Nanobody variants against a Desulforhabdus cytidine deaminase

The target was cytidine deaminase from Desulforhabdus, possibly a single domain of it: MSKDQYYLRIAQAVASESKCLSRQIGAILVKDKSIISTGYNGPPRGVPHCNERYTCDAYLLESLEKVNGPREYDTTICPRRAMGFGSGEGLHFCIASHAEVNCINNAARQGIATFGSTMYLSCDILPCKSCLCEIINAGIQEVVVVEYNPYDRTSLFLIEHSGLRIRTYE

The starting nanobody, numbered sequentially rather than by an antibody scheme: EVKLVESGGGLVQPGGSLRLSCAASGSSSKLYLMGWYRQTPGKQRDLVADILSTGNPYYGDSVKGRFTISRDNTKNTVYLQMNSLKPEDTAVYYCYGRKYQHEEYWGQGTQVTVSS

Predicted starting complex, target first:
Amino acid sequence: MSKDQYYLRIAQAVASESKCLSRQIGAILVKDKSIISTGYNGPPRGVPHCNERYTCDAYLLESLEKVNGPREYDTTICPRRAMGFGSGEGLHFCIASHAEVNCINNAARQGIATFGSTMYLSCDILPCKSCLCEIINAGIQEVVVVEYNPYDRTSLFLIEHSGLRIRTYE
Amino acid sequence: EVKLVESGGGLVQPGGSLRLSCAASGSSSKLYLMGWYRQTPGKQRDLVADILSTGNPYYGDSVKGRFTISRDNTKNTVYLQMNSLKPEDTAVYYCYGRKYQHEEYWGQGTQVTVSS
């Protein structure tokens, strides 16, 4: 098993802790062959998970009722999907922080420097514009992804003009 | 090494249509950007259209509204549907692709001729 495949399996294990009802994404940071941080997508610490919002988020419930009328919702369905939004739509109802950012902030919480590290992602799309800004400014030198799929043209511009290397798992 | 092979060029009358195809082979990962440039003799290659692996297209001004670019990621193939063709569209059309931000690949080109 290659070192890349080893890190992919760890990133996937990290992703399995995500309670997101849409996608489960995991990230790890590696520096000098040591894992220095991990993160998965989800709400900030202490914030209810999306399945729980159906009982505690009055604004979400009011919004759902306006779209669908009164009903009981399947708590296993992402609130954005329950509203009828497709992929990338209705993000203003999403409360999840991305795996990339959570991984960086988990290092920050422990006082661990991220400069010169490599981020390994369990997903097949490159980070969005916001995550790329965080990754670049955190001094992360390389991102490894399942497949090289730029998020959009804006994210590609950031990649092309930064020193950030992005490659696929070997 | 990535190889790009174009097909679908030919002779067509003004107002007609053609569909170009370009298949990529020799790569274990797909090209994140595929598209088409065209060139007339004595001029530089001009971008016609390109498309990201996520499906986001871009069109040059002279073809917007007349040409449609699409791709099939499972076949590593890009398509260019050319409608309402004009004599000015006569050129050699080159398939173009990128695997990473600095790894560019070009096809050998296919002739498109629009004349009476």

All structures, and the effect of each sequence change, were computed predictions rather than measurements.

The first variant combined Tyr32Leu/Asn56Glu/Arg98Asn, one replacement in each CDR, and the modelled interface deteriorated sharply. No reliable pose emerged. In the starting design, Tyr32 had rested against the target's Tyr148, Pro150 and Leu156, Asn56 had hydrogen-bonded to target Arg153, and Arg98 had formed a salt bridge with target Glu160. An aromatic ring and a charge pair were removed together, so neither could be blamed alone. The starting design remained the current lead.

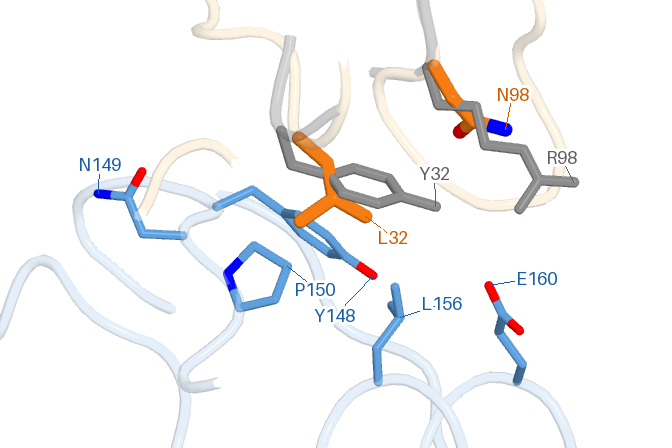
Tyr32Leu and Arg98Asn laid onto the earlier pose near target Tyr148, Pro150, Leu156 and Glu160, with old side chains gray, new ones orange and target residues blue. Each close-up shows one of several predicted models, with close polar atoms joined by dashes; the text goes by what most predictions agree on, which may be fewer bonds.

Tyr32Arg/Lys99Tyr/Tyr100His, in CDR1 and CDR3, was a far poorer predicted binder, with no dependable placement on the target. Lys99 had only grazed target Tyr148, whereas Tyr100 had lain against target Tyr148 and Arg167 and hydrogen-bonded to Thr168. A charged arginine at 32 plausibly suited the largely nonpolar patch there badly, though the other replacements may have contributed.

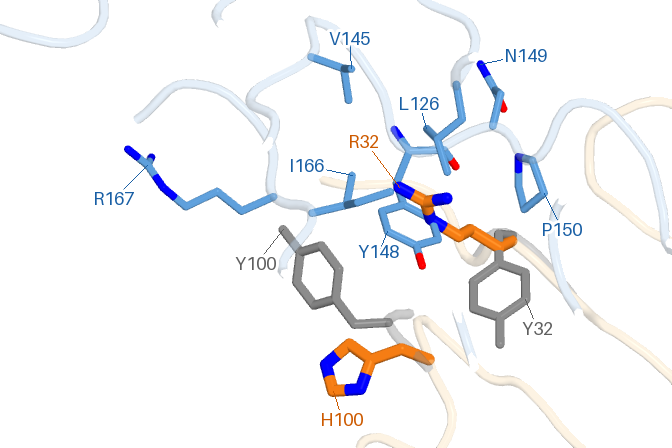
Tyr32Arg and Tyr100His laid onto the earlier pose, with target Tyr148, Pro150, Ile166 and Arg167 among the residues drawn.

With Pro57Ala/Arg98His/Lys99Arg, in CDR2 and CDR3, the modelled interface again deteriorated greatly and the pose became uncertain. Pro57 and Lys99 had been marginal contacts, near target Arg153 and Tyr148 respectively. The likeliest cause was at 98, since histidine, shorter than arginine and mostly uncharged, is a weak substitute in a salt bridge with target Glu160.

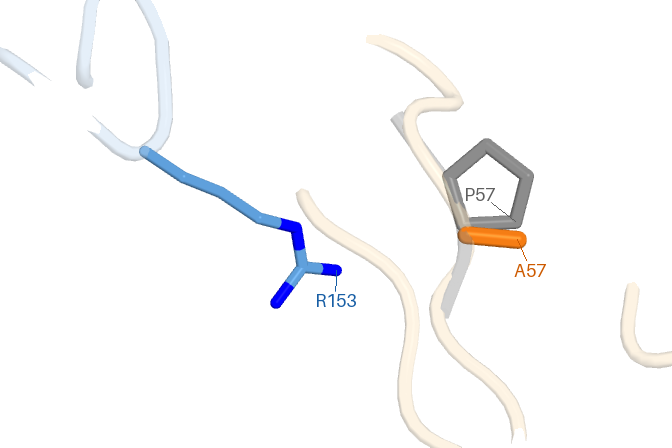
Pro57Ala beside target Arg153.

Tyr32Phe/Thr54Ser/Gln101Leu, spanning all three CDRs, left the modelled interface essentially unchanged. Phe32 met the same target residues as tyrosine, suggesting that the hydroxyl was dispensable. Ser54 kept only a faint contact with target Asn149, where threonine had also brushed Ile125, Pro150 and Tyr151. Leu101 stayed against target Ile159 and Glu160 but could not make glutamine's hydrogen bond to the Ile159 backbone. The variant was not carried forward.

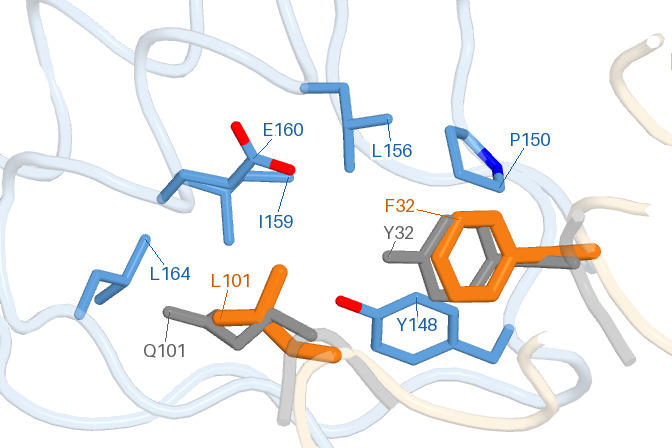
Tyr32Phe and Gln101Leu with target Tyr148, Pro150, Leu156, Ile159, Glu160 and Leu164.

Gly55Asp, in CDR2, made no appreciable difference to predicted binding and was not kept. Neither residue touched the target consistently, which probably explained why the added charge was tolerated. The binder's Asp50 gained a backbone hydrogen bond to target Arg153, without evident benefit.

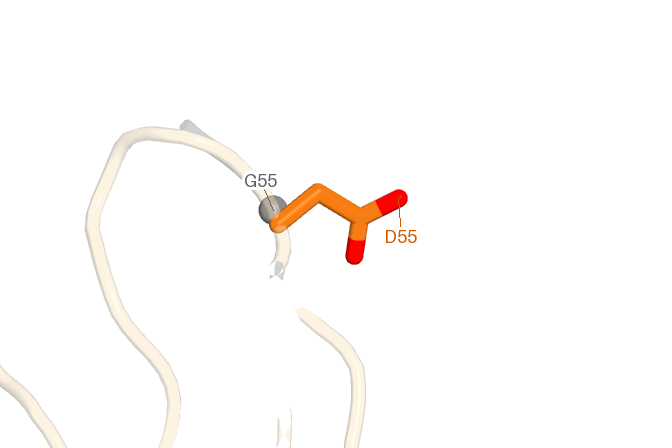
Gly55Asp, with no target residue near enough to be drawn.

Tyr32Val alone produced a much poorer predicted binder that lacked a credible pose. Valine is hydrophobic but short, and probably could not span target Tyr148, Pro150 and Leu156 as the CDR1 ring had.

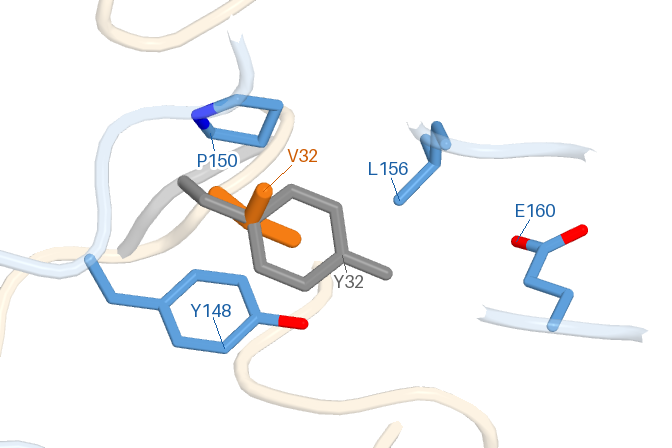
Tyr32Val with target Tyr148, Pro150, Leu156 and Glu160.

The next variant was Tyr32Ile, and here too the modelled interface deteriorated severely, leaving the pose unresolved. An extra carbon over valine did not help. Given the tolerance of phenylalanine, the inference was that this patch favored a broad, flat aromatic face, and that hydrophobicity alone was insufficient.

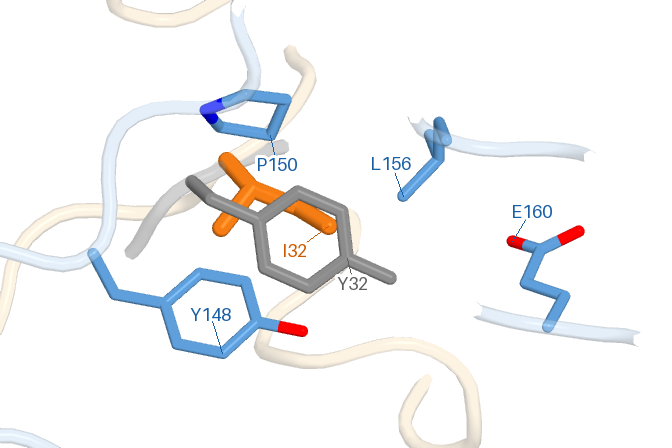
Tyr32Ile with target Tyr148, Pro150, Leu156 and Glu160.

Lys30Leu/Ile51Gly/Gln101Tyr, one replacement per CDR, was a poorer predicted binder. Leu30 still lay against target Glu147 and made a backbone hydrogen bond to it, but lysine's salt bridge was gone. Gly51, like isoleucine, hardly reached target Arg153. Tyr101 retained contact with target Glu160 while losing Ile159. Elsewhere, the binder's Thr54 engaged target Ile125 and the Tyr151 backbone, and around target Arg153 a hydrogen bond was gained by Asp50 and lost by Asn56. The gains apparently failed to offset the losses, which could not be ranked.

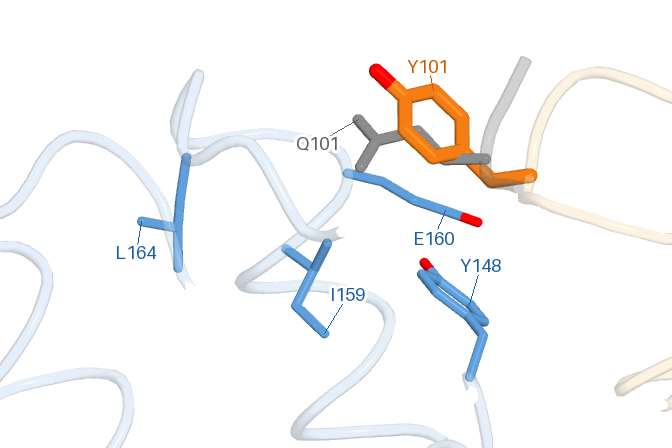
Gln101Tyr with target Tyr148, Ile159, Glu160 and Leu164.

After the single CDR2 replacement Tyr58Lys, the modelled interface deteriorated drastically and no trustworthy pose remained. Tyr58 had only skimmed target Arg153, so its contacts did not explain so large an effect. The lysine may have repelled that arginine, or the ring may have supported the binder's own structure.

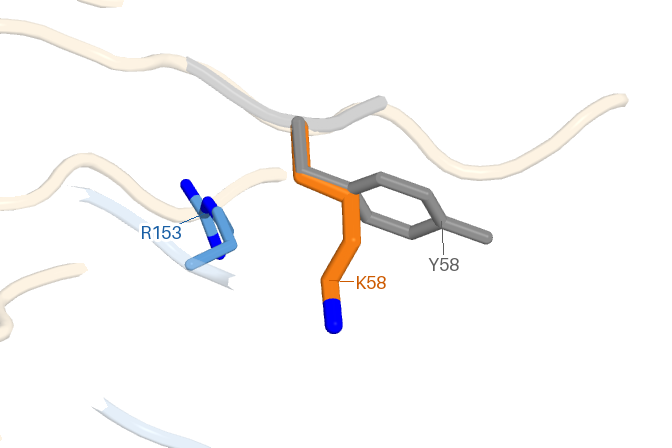
Tyr58Lys laid onto the earlier pose beside target Arg153.

Ser53Thr/Thr54Val/Pro57Ile, all in CDR2, gave a poorer predicted binder. Thr53 preserved serine's hydrogen bond to target Asn149, Val54 settled against target Ile125, and Ile57 remained as peripheral to target Arg153 as proline had been. The binder's Asp50 and Asn56 both added contacts with Arg153. These contacts did not account for the decline; a change in loop shape, from the branched side chains or the loss of proline, was one possibility.

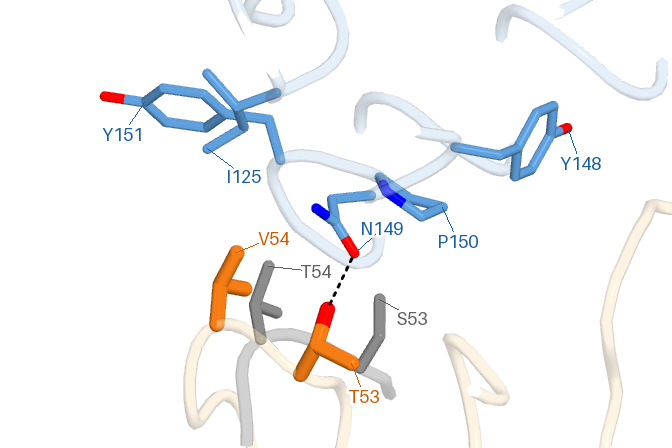
Thr54Val and Ser53Thr with target Ile125 and the stretch from Tyr148 to Tyr151.

Asp50Asn, in CDR2, caused a steep deterioration of the modelled interface, and the binder could no longer be placed with confidence. Aspartate had formed a salt bridge with target Arg153. Because asparagine is nearly the same shape but neutral, the result pointed to the negative charge as the important feature.

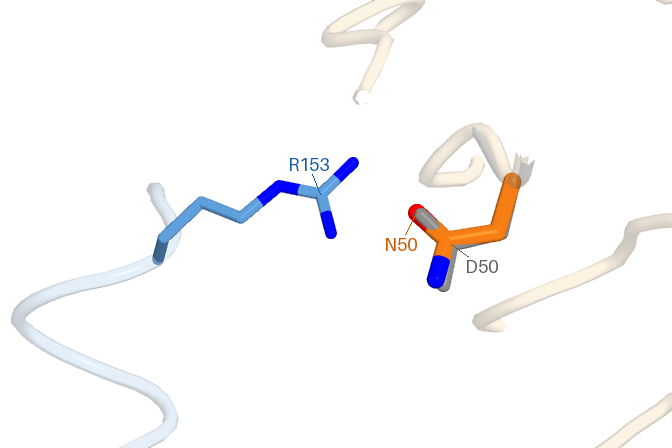
Asp50Asn laid onto the earlier pose beside target Arg153.

Tyr32Ser/Ser53Asn/Thr54Ile, in CDR1 and CDR2, was a far poorer predicted binder and yielded no reliable pose. Losing the ring at 32 was probably enough, judging by the single replacements there. Any effect on the hydrogen bond from position 53 to target Asn149, or on the light contacts at 54, was obscured.

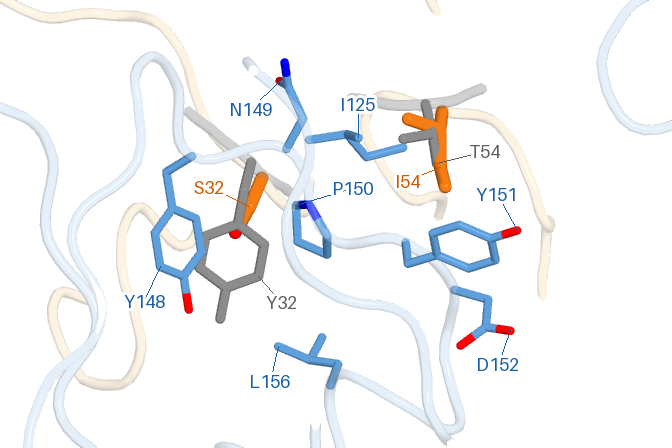
Tyr32Ser and Thr54Ile, with target Ile125, Tyr148, Pro150, Tyr151 and Leu156 among the residues drawn.

With Thr54Arg, in CDR2, the modelled interface improved. Where threonine had only brushed the target, arginine lay against Ile125, Asn149 and Tyr151 and hydrogen-bonded to the Tyr151 backbone. Its long chain and hydrogen-bond-donating tip seemed to let it both cover this surface and anchor to it. Elsewhere, the binder's Tyr100 gained contact with target Thr168, Asp50 added a backbone hydrogen bond to target Arg153, and Asn56 lost one of its bonds to that residue. This variant became the current lead.

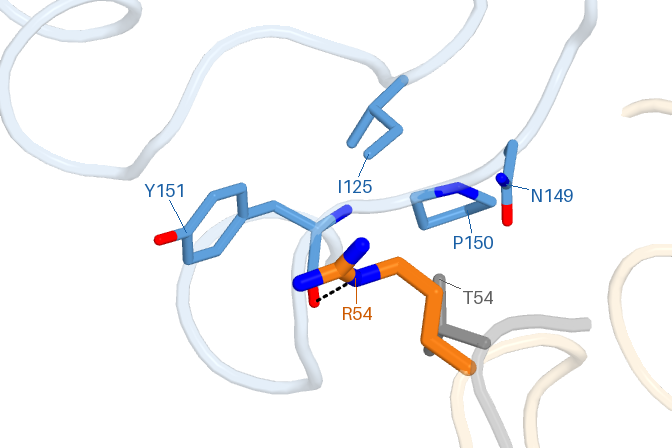
Thr54Arg with target Ile125, Asn149, Pro150 and Tyr151.

Ile51Met/Leu52Arg/Arg54Thr, all in CDR2, was a much poorer predicted binder than the new lead, with no convincing pose. The return to threonine gave up arginine's contacts, but the starting design had held a pose with Thr54, implicating the other replacements. Ile51 had been marginal, while Leu52 had rested against target Asp152 and Arg153. An arginine at 52 could have crowded or repelled Arg153.

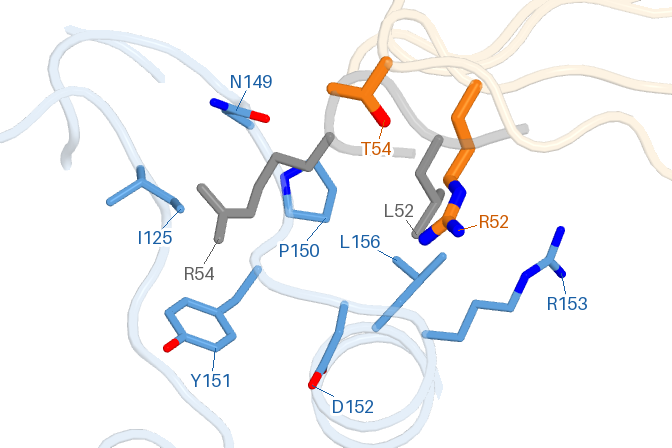
Arg54Thr and Leu52Arg, with target Ile125, Tyr151, Asp152 and Arg153 among the residues drawn.

Tyr32Phe/Ile51Leu/Tyr100Gly, across the three CDRs, was a better predicted binder. Phe32 preserved the ring's contacts, and Leu51 stayed at the fringe of target Arg153. Gly100 surrendered tyrosine's hold on target Tyr148 and Thr168, keeping just a trace of contact with Tyr148. The binder's neighboring Gln101, however, now reached target Tyr148 and Arg165 and hydrogen-bonded to the Leu164 backbone. A small, flexible glycine may have let CDR3 settle differently, although no variant isolated that replacement. All three were carried into the current lead, alongside Arg54.

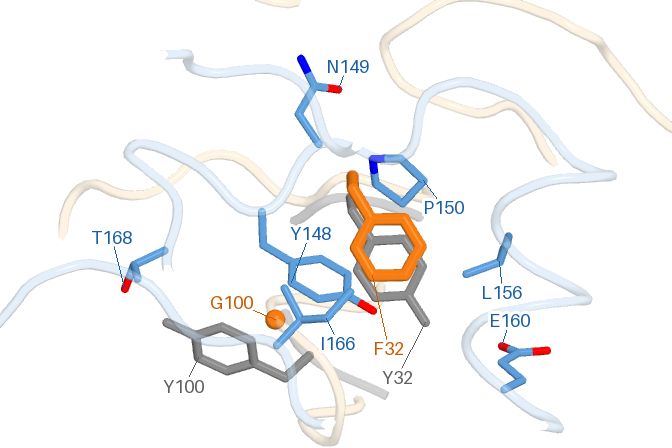
Tyr32Phe and Tyr100Gly, with target Tyr148, Pro150, Leu156, Ile166 and Thr168 among the residues drawn.

The modelled interface deteriorated heavily with Arg98Ser, in CDR3. Serine made no lasting contact in place of the salt bridge with target Glu160, and the binder's Gln101 lost its new contacts with target Leu164 and Arg165. The arginine thus appeared to position the loop as well as pair with the charge, consistent with the earlier declines in variants carrying asparagine or histidine here.

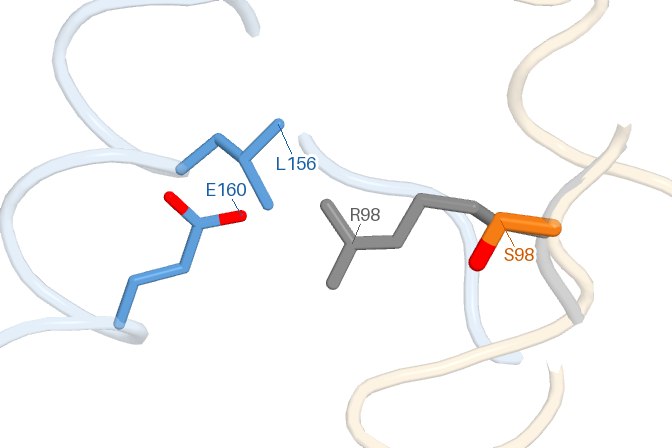
Arg98Ser with target Leu156 and Glu160.

Phe32Tyr/Ser53Thr/Gly100Leu, one replacement in each CDR, was a far poorer predicted binder than the current lead. Tyr32 and Thr53 kept their predecessors' contacts, and Leu100 pressed against target Tyr148. However, the binder's Asn56 lost its backbone hydrogen bond to target Arg153, and Gln101 lost target Arg165. Since tyrosine at 32 had served in earlier leads, bulk at 100 or branching at 53 seemed the likelier cause, but the two were not separated.

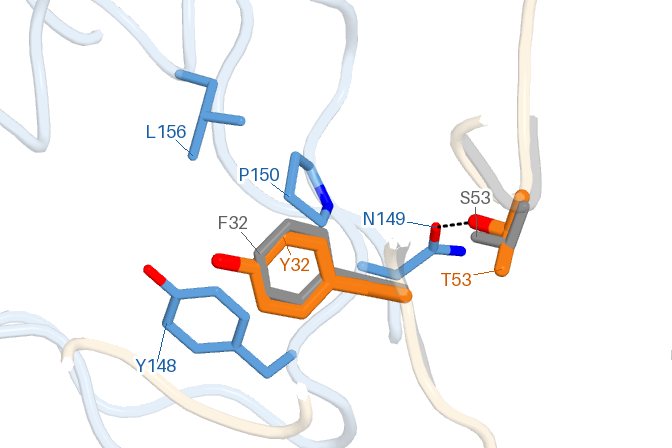
Phe32Tyr and Ser53Thr with target Tyr148, Asn149, Pro150 and Leu156.

The best design overall carried Tyr32Phe/Ile51Leu/Thr54Arg/Tyr100Gly. It was a far better predicted binder than the starting nanobody, and its interface was modelled with confidence.

Final sequence: EVKLVESGGGLVQPGGSLRLSCAASGSSSKLFLMGWYRQTPGKQRDLVADLLSRGNPYYGDSVKGRFTISRDNTKNTVYLQMNSLKPEDTAVYYCYGRKGQHEEYWGQGTQVTVSS

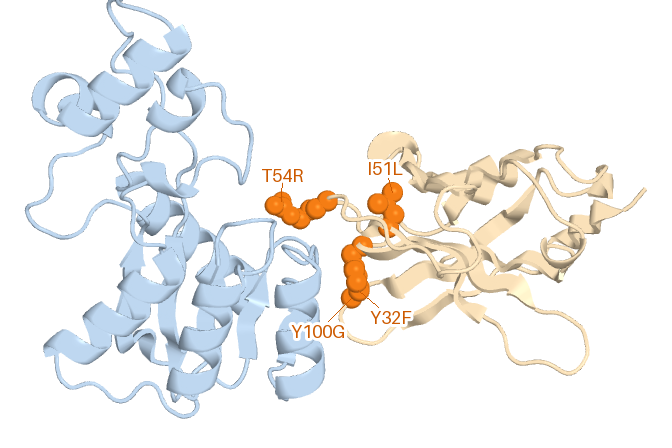
The whole final complex, with the target pale blue, the binder pale orange and side chains that differ from the start as orange spheres.

Against this target, the predictions favored an aromatic ring flanked by complementary charges. Binder position 32 needed phenylalanine or tyrosine over target Tyr148, Pro150 and Leu156, Asp50 supplied a negative charge for target Arg153, and Arg98 a long, positive side chain for target Glu160. Single replacements supported each of these, as they did keeping Tyr58 and placing arginine at 54 to reach target Ile125, Asn149 and Tyr151.

Less directly, the predictions favored the binder's Lys30 opposite target Glu147, Leu52 against Asp152 and Arg153, Ser53 bonded to Asn149, and Asn56 beside Arg153. Glycine at 100 accompanied a useful CDR3 arrangement in which Gln101 hydrogen-bonded to the target backbone at Leu164 and Ile166. The changes to avoid were nonaromatic residues at 32 and loss of the charge at 50 or 98, and, more tentatively, positive charge near target Arg153, threonine at 53, and renewed bulk at 100.